The starting design is a nanobody set against a helical surface of a STAS/SEC14 domain-containing protein from Archangiaceae. Every structure and binding effect described here is computed, not measured.

Target sequence: MTIQREWKFGTHTAHFEQPDILWVKIHGETTLQDAIALSELYGELGNKHPYFVVTDLTDATSVETEAREHVSKSINPGWFLGSVYIGAGFVQKAVAKSLAFVHAMTGKLTFDMHFVATEPEARELIARERAQLSTRVA

Starting nanobody: QVQLVESGGGLVQPGRSLRLSCAASGYTISNAAMAWYRQAPGKQRELVASIITESDTMYADSVKGRFTISRDNGKNTVYLQMNSLKPEDTAVYYCNVLLFDYWGQGTQVTVSS

The predicted pose of the binder on its target:
């Protein structure tokens, strides 16, 4: 399987770690163009196989209103095994939870959402989630 | 067409209480997170409280234990109960639909002796 391993969009970057982790690093403001590019990447990967997405918000600042609206309409929760945010502030947590609530209200499948301070914590969380998923499937 | 109208602000002494209301029209508040922000003169607007469900609320550390966000879906109205008010709570308070960034015009709260 040959998947593009790294992406850049605006001031942001992403890379895919086999077998199932997309790492996203947000730097500065997220524009509508950035949200469109990211949403397309999410779908391209997720339509093949669901994955864990880790979003590092440590250096994030703001999100354009149109970008926020685009994400709320374009994300398919079925793309994700789980979602982990690194370094989310108070507002960013509220927005992320609001998005998950809107998807749950529409009857879509939901995924677990986690907030951590560091990449090692994110890896520990994903290891636990993988163990739980294996138990359910088995 | 979304309209949010805040009310209930005023001048009060430290230690007193106020209850802010935000009446919504053109939007059903039970379908999304609702929030209260505040902006003091010369400061950035800051998130004070948000509510997704009755059991899923979040508060800024500066107001935790003193402020309570709630809503009445039947009246399509969000509330902010503000107890033990301090001079530092002086600000214009804004109601907001968090995900879609819809804002009211605000209501002034002044806490002064």
């Amino acid at each position: 399987m040959t998947i593009q391993r790294e992406w850049k969009f605006g001031t942001h970057t992403a890379h895919f770690e086999q077998p199932d982790i997309l790492w996203v690093k947000i730097h500065g403001e997220t524009t509508l163009q950035d949200a469109i590019a990211l949403s397309e990447l999410y779908g391209e990967l997720g339509n093949k196989h669901p994955y864990f997405v880790v979003t590092d918000l440590t250096d994030a600042t703001s999100v354009e209103t149109e970008a926020r609206e685009h994400v709320s309409k374009s994300i398919n929760p079925g793309w994700f095994l789980g979602s982990v945010y690194i370094g989310a502030g108070f507002v960013q947590k509220a927005v992320a939870k609001s998005l998950a609530f809107v998807h749950a209200m529409t009857g879509k499948l939901t995924f677990d959402m986690h907030f951590v301070a560091t990449e090692p914590e994110a890896r520990e969380l994903i290891a636990r989630e993988r163990a739980q998923l294996s138990t359910r499937v088995a | 067409q979304v309209q949010l109208v805040e009310s209930g602000g005023g001048l009060v002494q430290p230690g007193r209480s106020l209850r802010l209301s935000c009446a919504a029209s053109g939007y059903t508040i039970s379908n999304a997170a609702m929030a209260w922000y505040r902006q003091a003169p010369g400061k950035q607007r800051e998130l004070v409280a948000s509510i997704i469900t009755e059991s899923d609320t979040m508060y800024a550390d500066s107001v935790k234990g003193r402020f309570t966000i709630s809503r009445d879906n039947g009246k399509n109205t969000v509330y902010l109960q503000m107890n033990s008010l301090k001079p530092e709570d002086t600000a214009v308070y804004y109601c907001n639909v968090l995900l879609f960034d819809y804002w009211g015009q605000g209501t002034q709260v002044t806490v002064s002796s």

Residues are numbered sequentially along each chain, not by an antibody scheme. In the binder's CDR1, Ala33 rests on target Ser98. In CDR2, Ile52, Thr53 and Met58 cover a stretch including target Phe90, Ala94 and Phe101, while Asp56 forms a salt bridge with target Lys97. Framework residues Leu47 and Ala60 also meet target Phe90. CDR3 reaches target Thr65, Arg68, Glu69, Ser98 and Val102. Each step makes replacements in the binder and is compared with the baseline, the best design so far.

Step 1. Does Y59W compromise binding relative to the baseline?

Result: Yes, it is predicted to, and the starting design stays. Tyr59 in CDR2 only grazes target Phe90, and with tryptophan there the complex cannot be modelled reliably. So light a contact does not explain the loss.

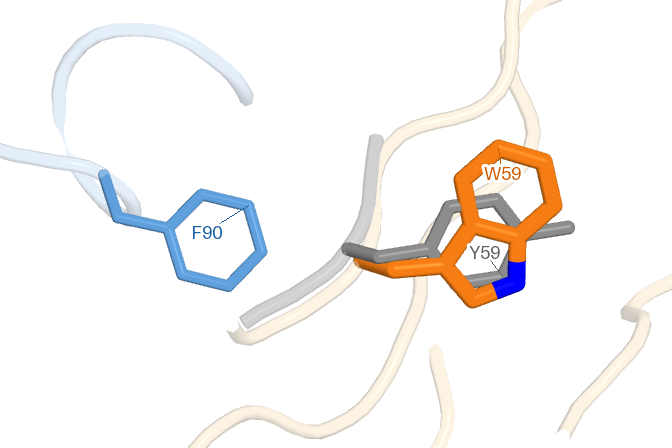
Y59W beside target Phe90, with the old side chain gray, the new one orange and target residues blue. Dashes in these pictures mark polar contacts in a single prediction; the text counts only contacts that most of the models share.

Step 2. Do S50Y and Y59Q cost us anything in binding?

Result: No, the pair gains predicted binding and becomes the baseline. In CDR2, Ser50 hardly reaches target Ala94, whereas Tyr50 lies against Phe90, Ala94 and Lys97. Gln59 skims Phe90 as before, and binder Met58 loses its packing on target Lys93 and Ala94. An aromatic ring suits this largely nonpolar patch, though the two replacements are not tested separately.

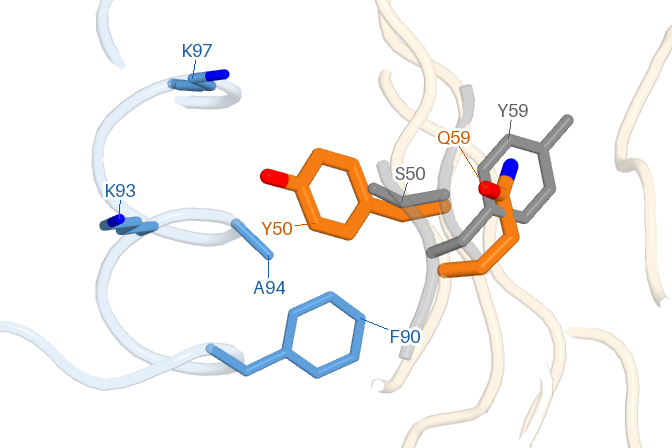
S50Y and Y59Q with target Phe90, Lys93, Ala94 and Lys97.

Step 3. What happens to binding in the L98I, F100H variant?

Result: It likely goes up, and both CDR3 replacements are carried forward. Ile98 keeps leucine's backbone hydrogen bond to target Arg68 and its packing on Ala94 and Val95, and adds Ser98. Phe100 merely rests on target Glu69, while His100 hydrogen-bonds to it, a more natural pairing for a carboxylate. Either change could account for the gain.

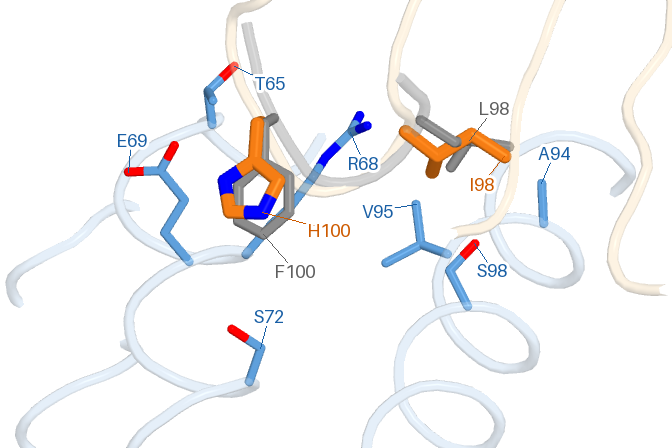
L98I and F100H with target residues including Arg68, Glu69, Val95 and Ser98.

Step 4. Do A33S and I52Y strengthen or weaken the complex?

Result: They weaken it greatly in the prediction and are dropped. Ser33 in CDR1 retains alanine's contact with target Ser98 and adds a hydrogen bond. Tyr52 meets target Lys97 and Phe101, just as Ile52 does. These contacts do not explain the drop, but they show that an extra hydrogen bond is no guarantee of progress.

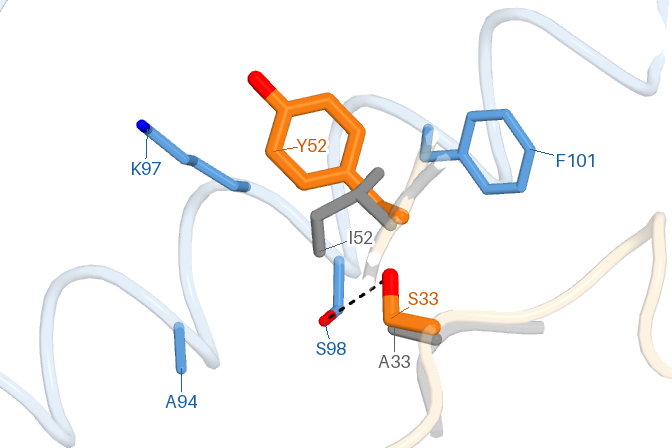
I52Y and A33S with target Ala94, Lys97, Ser98 and Phe101.

Step 5. Does D101N strengthen binding to the target?

Result: No, predicted binding stays about the same, so Asp101 remains. Both side chains lean on target Thr65 from CDR3. They are similar in shape, and the charge appears to add little in this baseline.

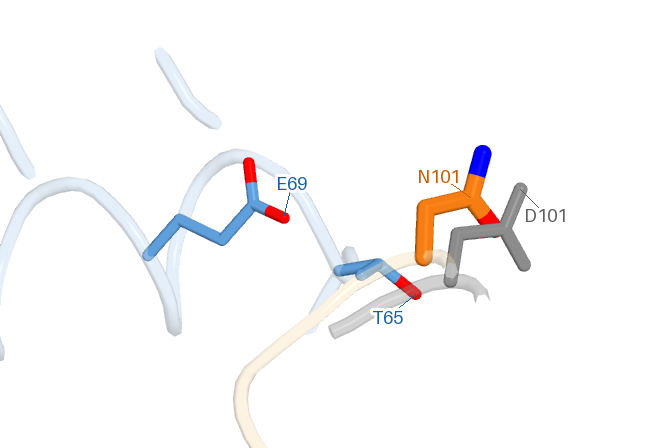
D101N with target Thr65 and Glu69.

Step 6. Is the combination of I52F and L99W an upgrade?

Result: No, it is a large predicted downgrade and is discarded. In the baseline, Ile52 contacts target Lys97 and Phe101, and binder Leu99 in CDR3 nestles against target Ser98, Leu99 and Val102. The variant has no dependable placement. The larger rings may crowd the interface at either site or both.

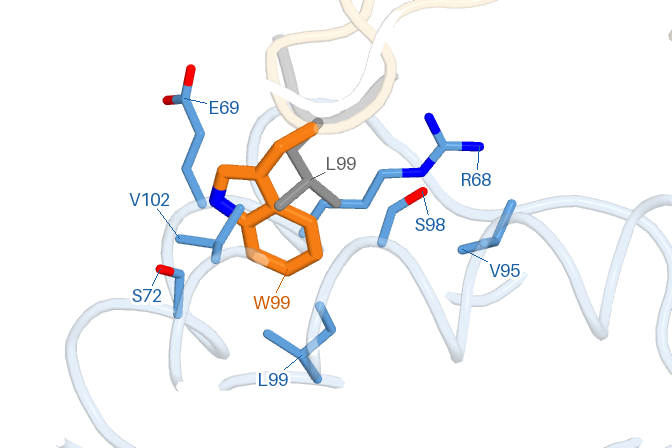
L99W with target residues including Ser98, Leu99 and Val102.

Step 7. Do I52L and Q59Y compromise binding relative to the baseline?

Result: Yes, computed binding falls, and neither is kept. Leu52 has the same target partners as isoleucine, Lys97 and Phe101, and the restored Tyr59 brushes Phe90 as glutamine does. The contacts offer no explanation, and the loss cannot be assigned to one replacement.

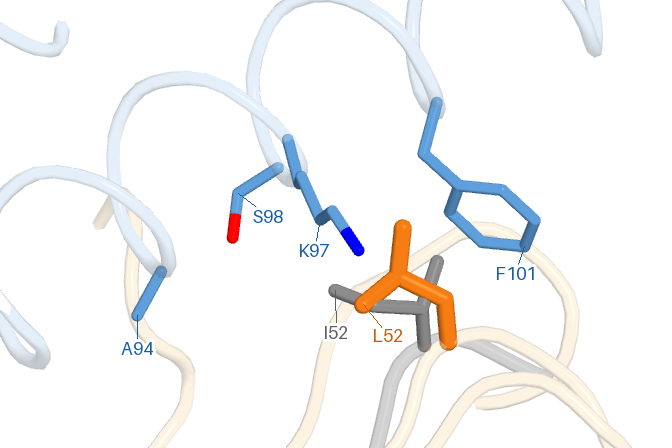
I52L with target Ala94, Lys97, Ser98 and Phe101.

Step 8. Does Y50N cost us anything in binding?

Result: Yes, much predicted binding is lost, so Tyr50 stays. Asparagine holds on to target Ala94 but no longer covers Phe90 or Lys97. Binder Met58 picks up target Lys93 and Lys97 without making good the loss. This single replacement isolates position 50 and suggests that the ring's broad coverage matters.

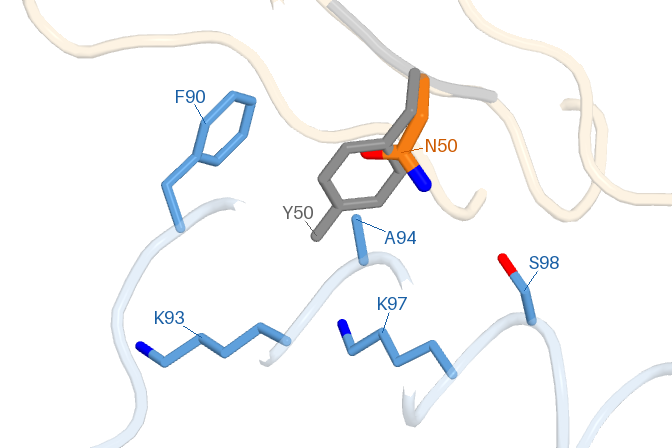
Y50N with target residues including Phe90, Ala94 and Lys97.

Step 9. What happens to binding in the I98P variant?

Result: It likely goes down sharply, and the baseline stands. Ile98 makes a backbone hydrogen bond to target Arg68 and lies against Ala94, Val95 and Ser98. With proline, no convincing complex emerges. Proline restricts the backbone and lacks an amide hydrogen, so it may distort CDR3 as well as remove packing.

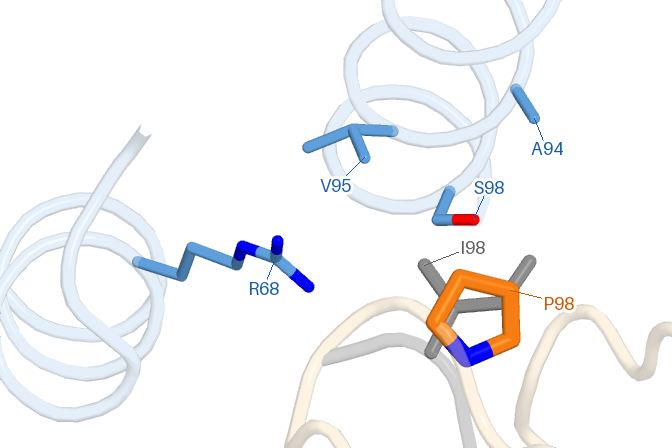
I98P with target Arg68, Ala94, Val95 and Ser98.

Step 10. Does D56E strengthen or weaken the complex?

Result: It does neither in the prediction, and Asp56 is retained. The longer glutamate preserves the salt bridge to target Lys97, while binder Met58 slips off target Phe90. The flexible lysine seems able to meet an acid of either length.

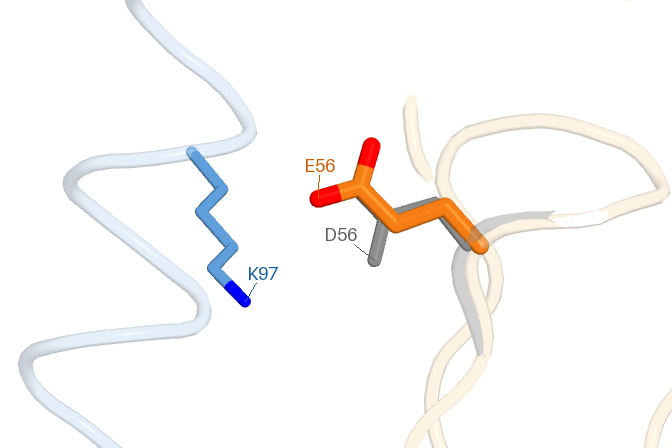
D56E with target Lys97.

Step 11. Do I52G and D56S strengthen binding to the target?

Result: No, predicted binding gets far weaker, and both are rejected. Glycine removes the side chain that meets target Lys97 and Phe101, and serine removes the charge that pairs with Lys97. The variant's position on the target becomes uncertain, plausibly because CDR2 gives up two holds at once.

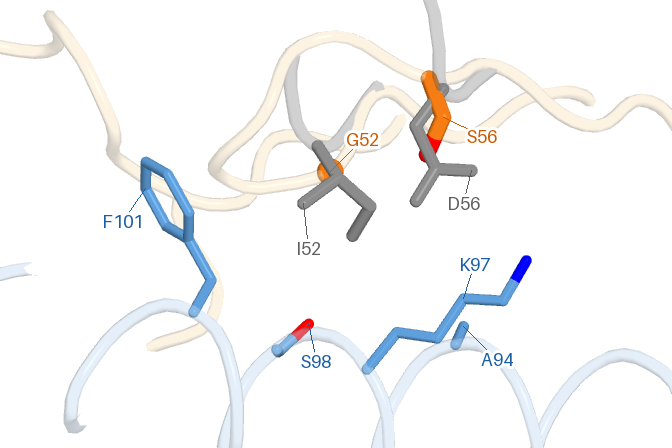
I52G and D56S laid onto the earlier design's pose, with target Ala94, Lys97, Ser98 and Phe101.

Step 12. Is L99I an upgrade?

Result: Yes, it is a predicted upgrade and becomes the baseline. Binder Ile99 keeps target Ser98 and Leu99 but trades Val102 for Glu69. Nearby, binder Asp101 gains a hydrogen bond to target Thr65 and a salt bridge with Arg68, although binder Met58 loses its packing on target Phe90. Branching closer to the backbone may seat CDR3 so that these polar contacts can form.

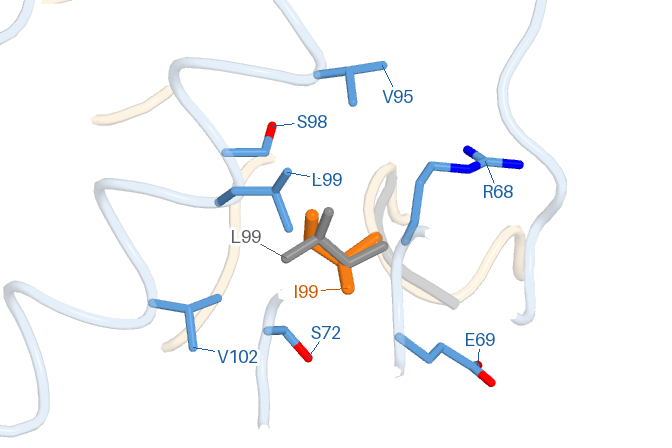
L99I with target residues including Arg68, Glu69, Ser98, Leu99 and Val102.

Step 13. Do T53I and D101A compromise binding relative to the baseline?

Result: Yes, modelled binding declines, and the pair is set aside. Ile53 rests on target Phe101 as threonine does, and binder Ile99 gains target Val102. Ala101, however, scarcely reaches target Thr65 and forms neither the hydrogen bond nor the salt bridge with Arg68. That is a plausible cause, though T53I may contribute. The neutral outcome of D101N comes from a baseline without those bonds.

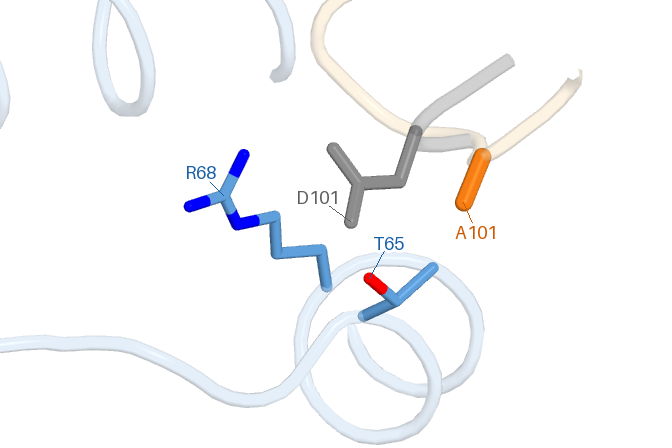
D101A with target Thr65 and Arg68.

Step 14. Do Y50R and D101T cost us anything in binding?

Result: Yes, the predicted loss is large, and the baseline is unchanged. No trustworthy binding arrangement is found. Arginine would replace the ring over target Phe90, Ala94 and Lys97 with a positive charge near that lysine, and threonine cannot form aspartate's salt bridge with target Arg68. Either could be responsible.

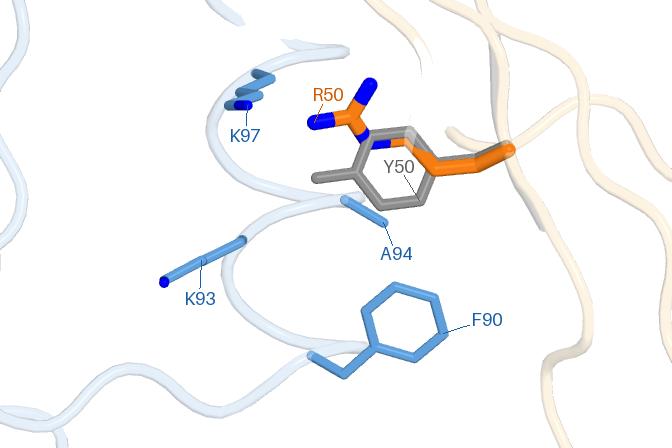
Y50R laid onto the earlier design's pose, with target Phe90, Lys93, Ala94 and Lys97.

Step 15. What happens to binding in the Y50S, I99A variant?

Result: It likely drops steeply, so neither replacement survives. Both shrink a packing side chain: Tyr50 over target Phe90, Ala94 and Lys97, and Ile99 against target Glu69, Ser98 and Leu99. The complex is no longer well defined, perhaps because too little surface fits together in CDR2 and CDR3.

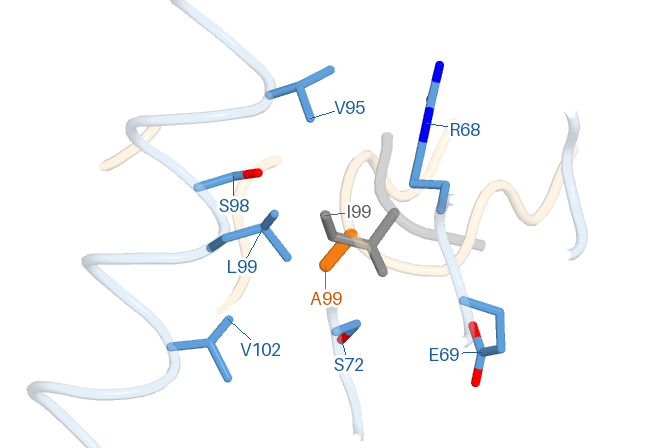
I99A with target residues including Glu69, Ser98 and Leu99.

Step 16. Do A32E and M58E strengthen or weaken the complex?

Result: They strengthen it in the prediction and join the baseline. Met58 by now only skirts target Phe90 and Lys97, whereas Glu58 packs against Phe90 and forms a salt bridge with Lys93. In CDR1, Glu32 remains as marginal to target Phe101 as alanine, and binder Asn31 gains contact with target Met105. An acid suits this lysine-bearing helix, but M58E is not tested alone.

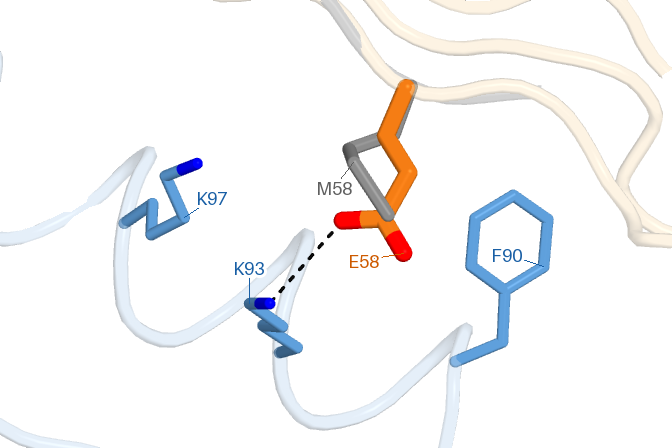
M58E with target Phe90, Lys93 and Lys97.

Step 17. Do N31S and E54A strengthen binding to the target?

Result: No, predicted binding stays about the same, and the baseline holds. Ser31 touches target Met105 as asparagine does, and position 54 in CDR2 makes no lasting contact with either side chain. Both sites appear to tolerate these smaller residues.

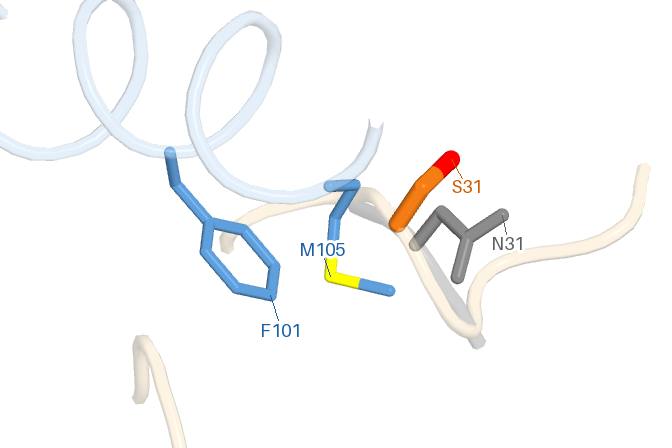
N31S with target Phe101 and Met105.

The best design overall comes from step 16 and carries A32E, S50Y, M58E, Y59Q, L98I, L99I and F100H. It is predicted to bind far better than the start, with a confidently modelled interface.

Final nanobody: QVQLVESGGGLVQPGRSLRLSCAASGYTISNEAMAWYRQAPGKQRELVAYIITESDTEQADSVKGRFTISRDNGKNTVYLQMNSLKPEDTAVYYCNVIIHDYWGQGTQVTVSS

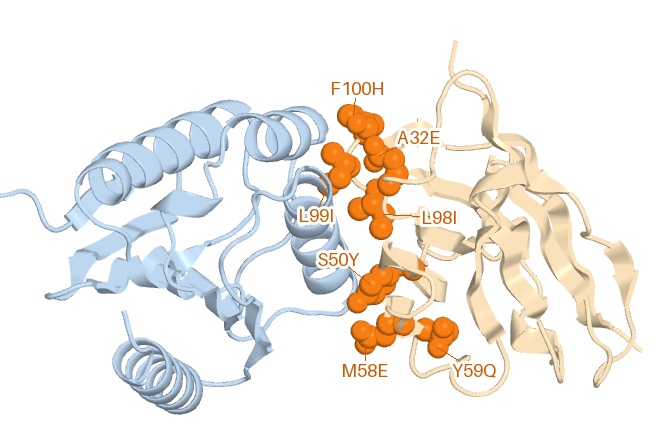
The final complex, with the target pale blue, the binder pale orange and side chains that differ from the start as orange spheres.

For this target, the predictions favor a nonpolar core flanked by matched polar groups. The binder's core has an aromatic Tyr50 over target Phe90, Ala94 and Lys97, Ile52 against target Lys97 and Phe101, and branched isoleucines at 98 and 99 around target Ser98. Binder Ala33, Leu47, Thr53 and Ala60 complete the packing. Around it, the predictions favor acids at binder 56 and 58 for target Lys97 and Lys93, a hydrogen-bonding His100 for target Glu69, and Asp101 for target Thr65 and Arg68.

They disfavor a small polar residue at binder 50, proline at 98 and tryptophan at 59. Variants that replace Ile52, put tryptophan or alanine at 99, or remove the acid at 101 once its salt bridge has formed also fare worse, although each carries a second replacement that may share the blame.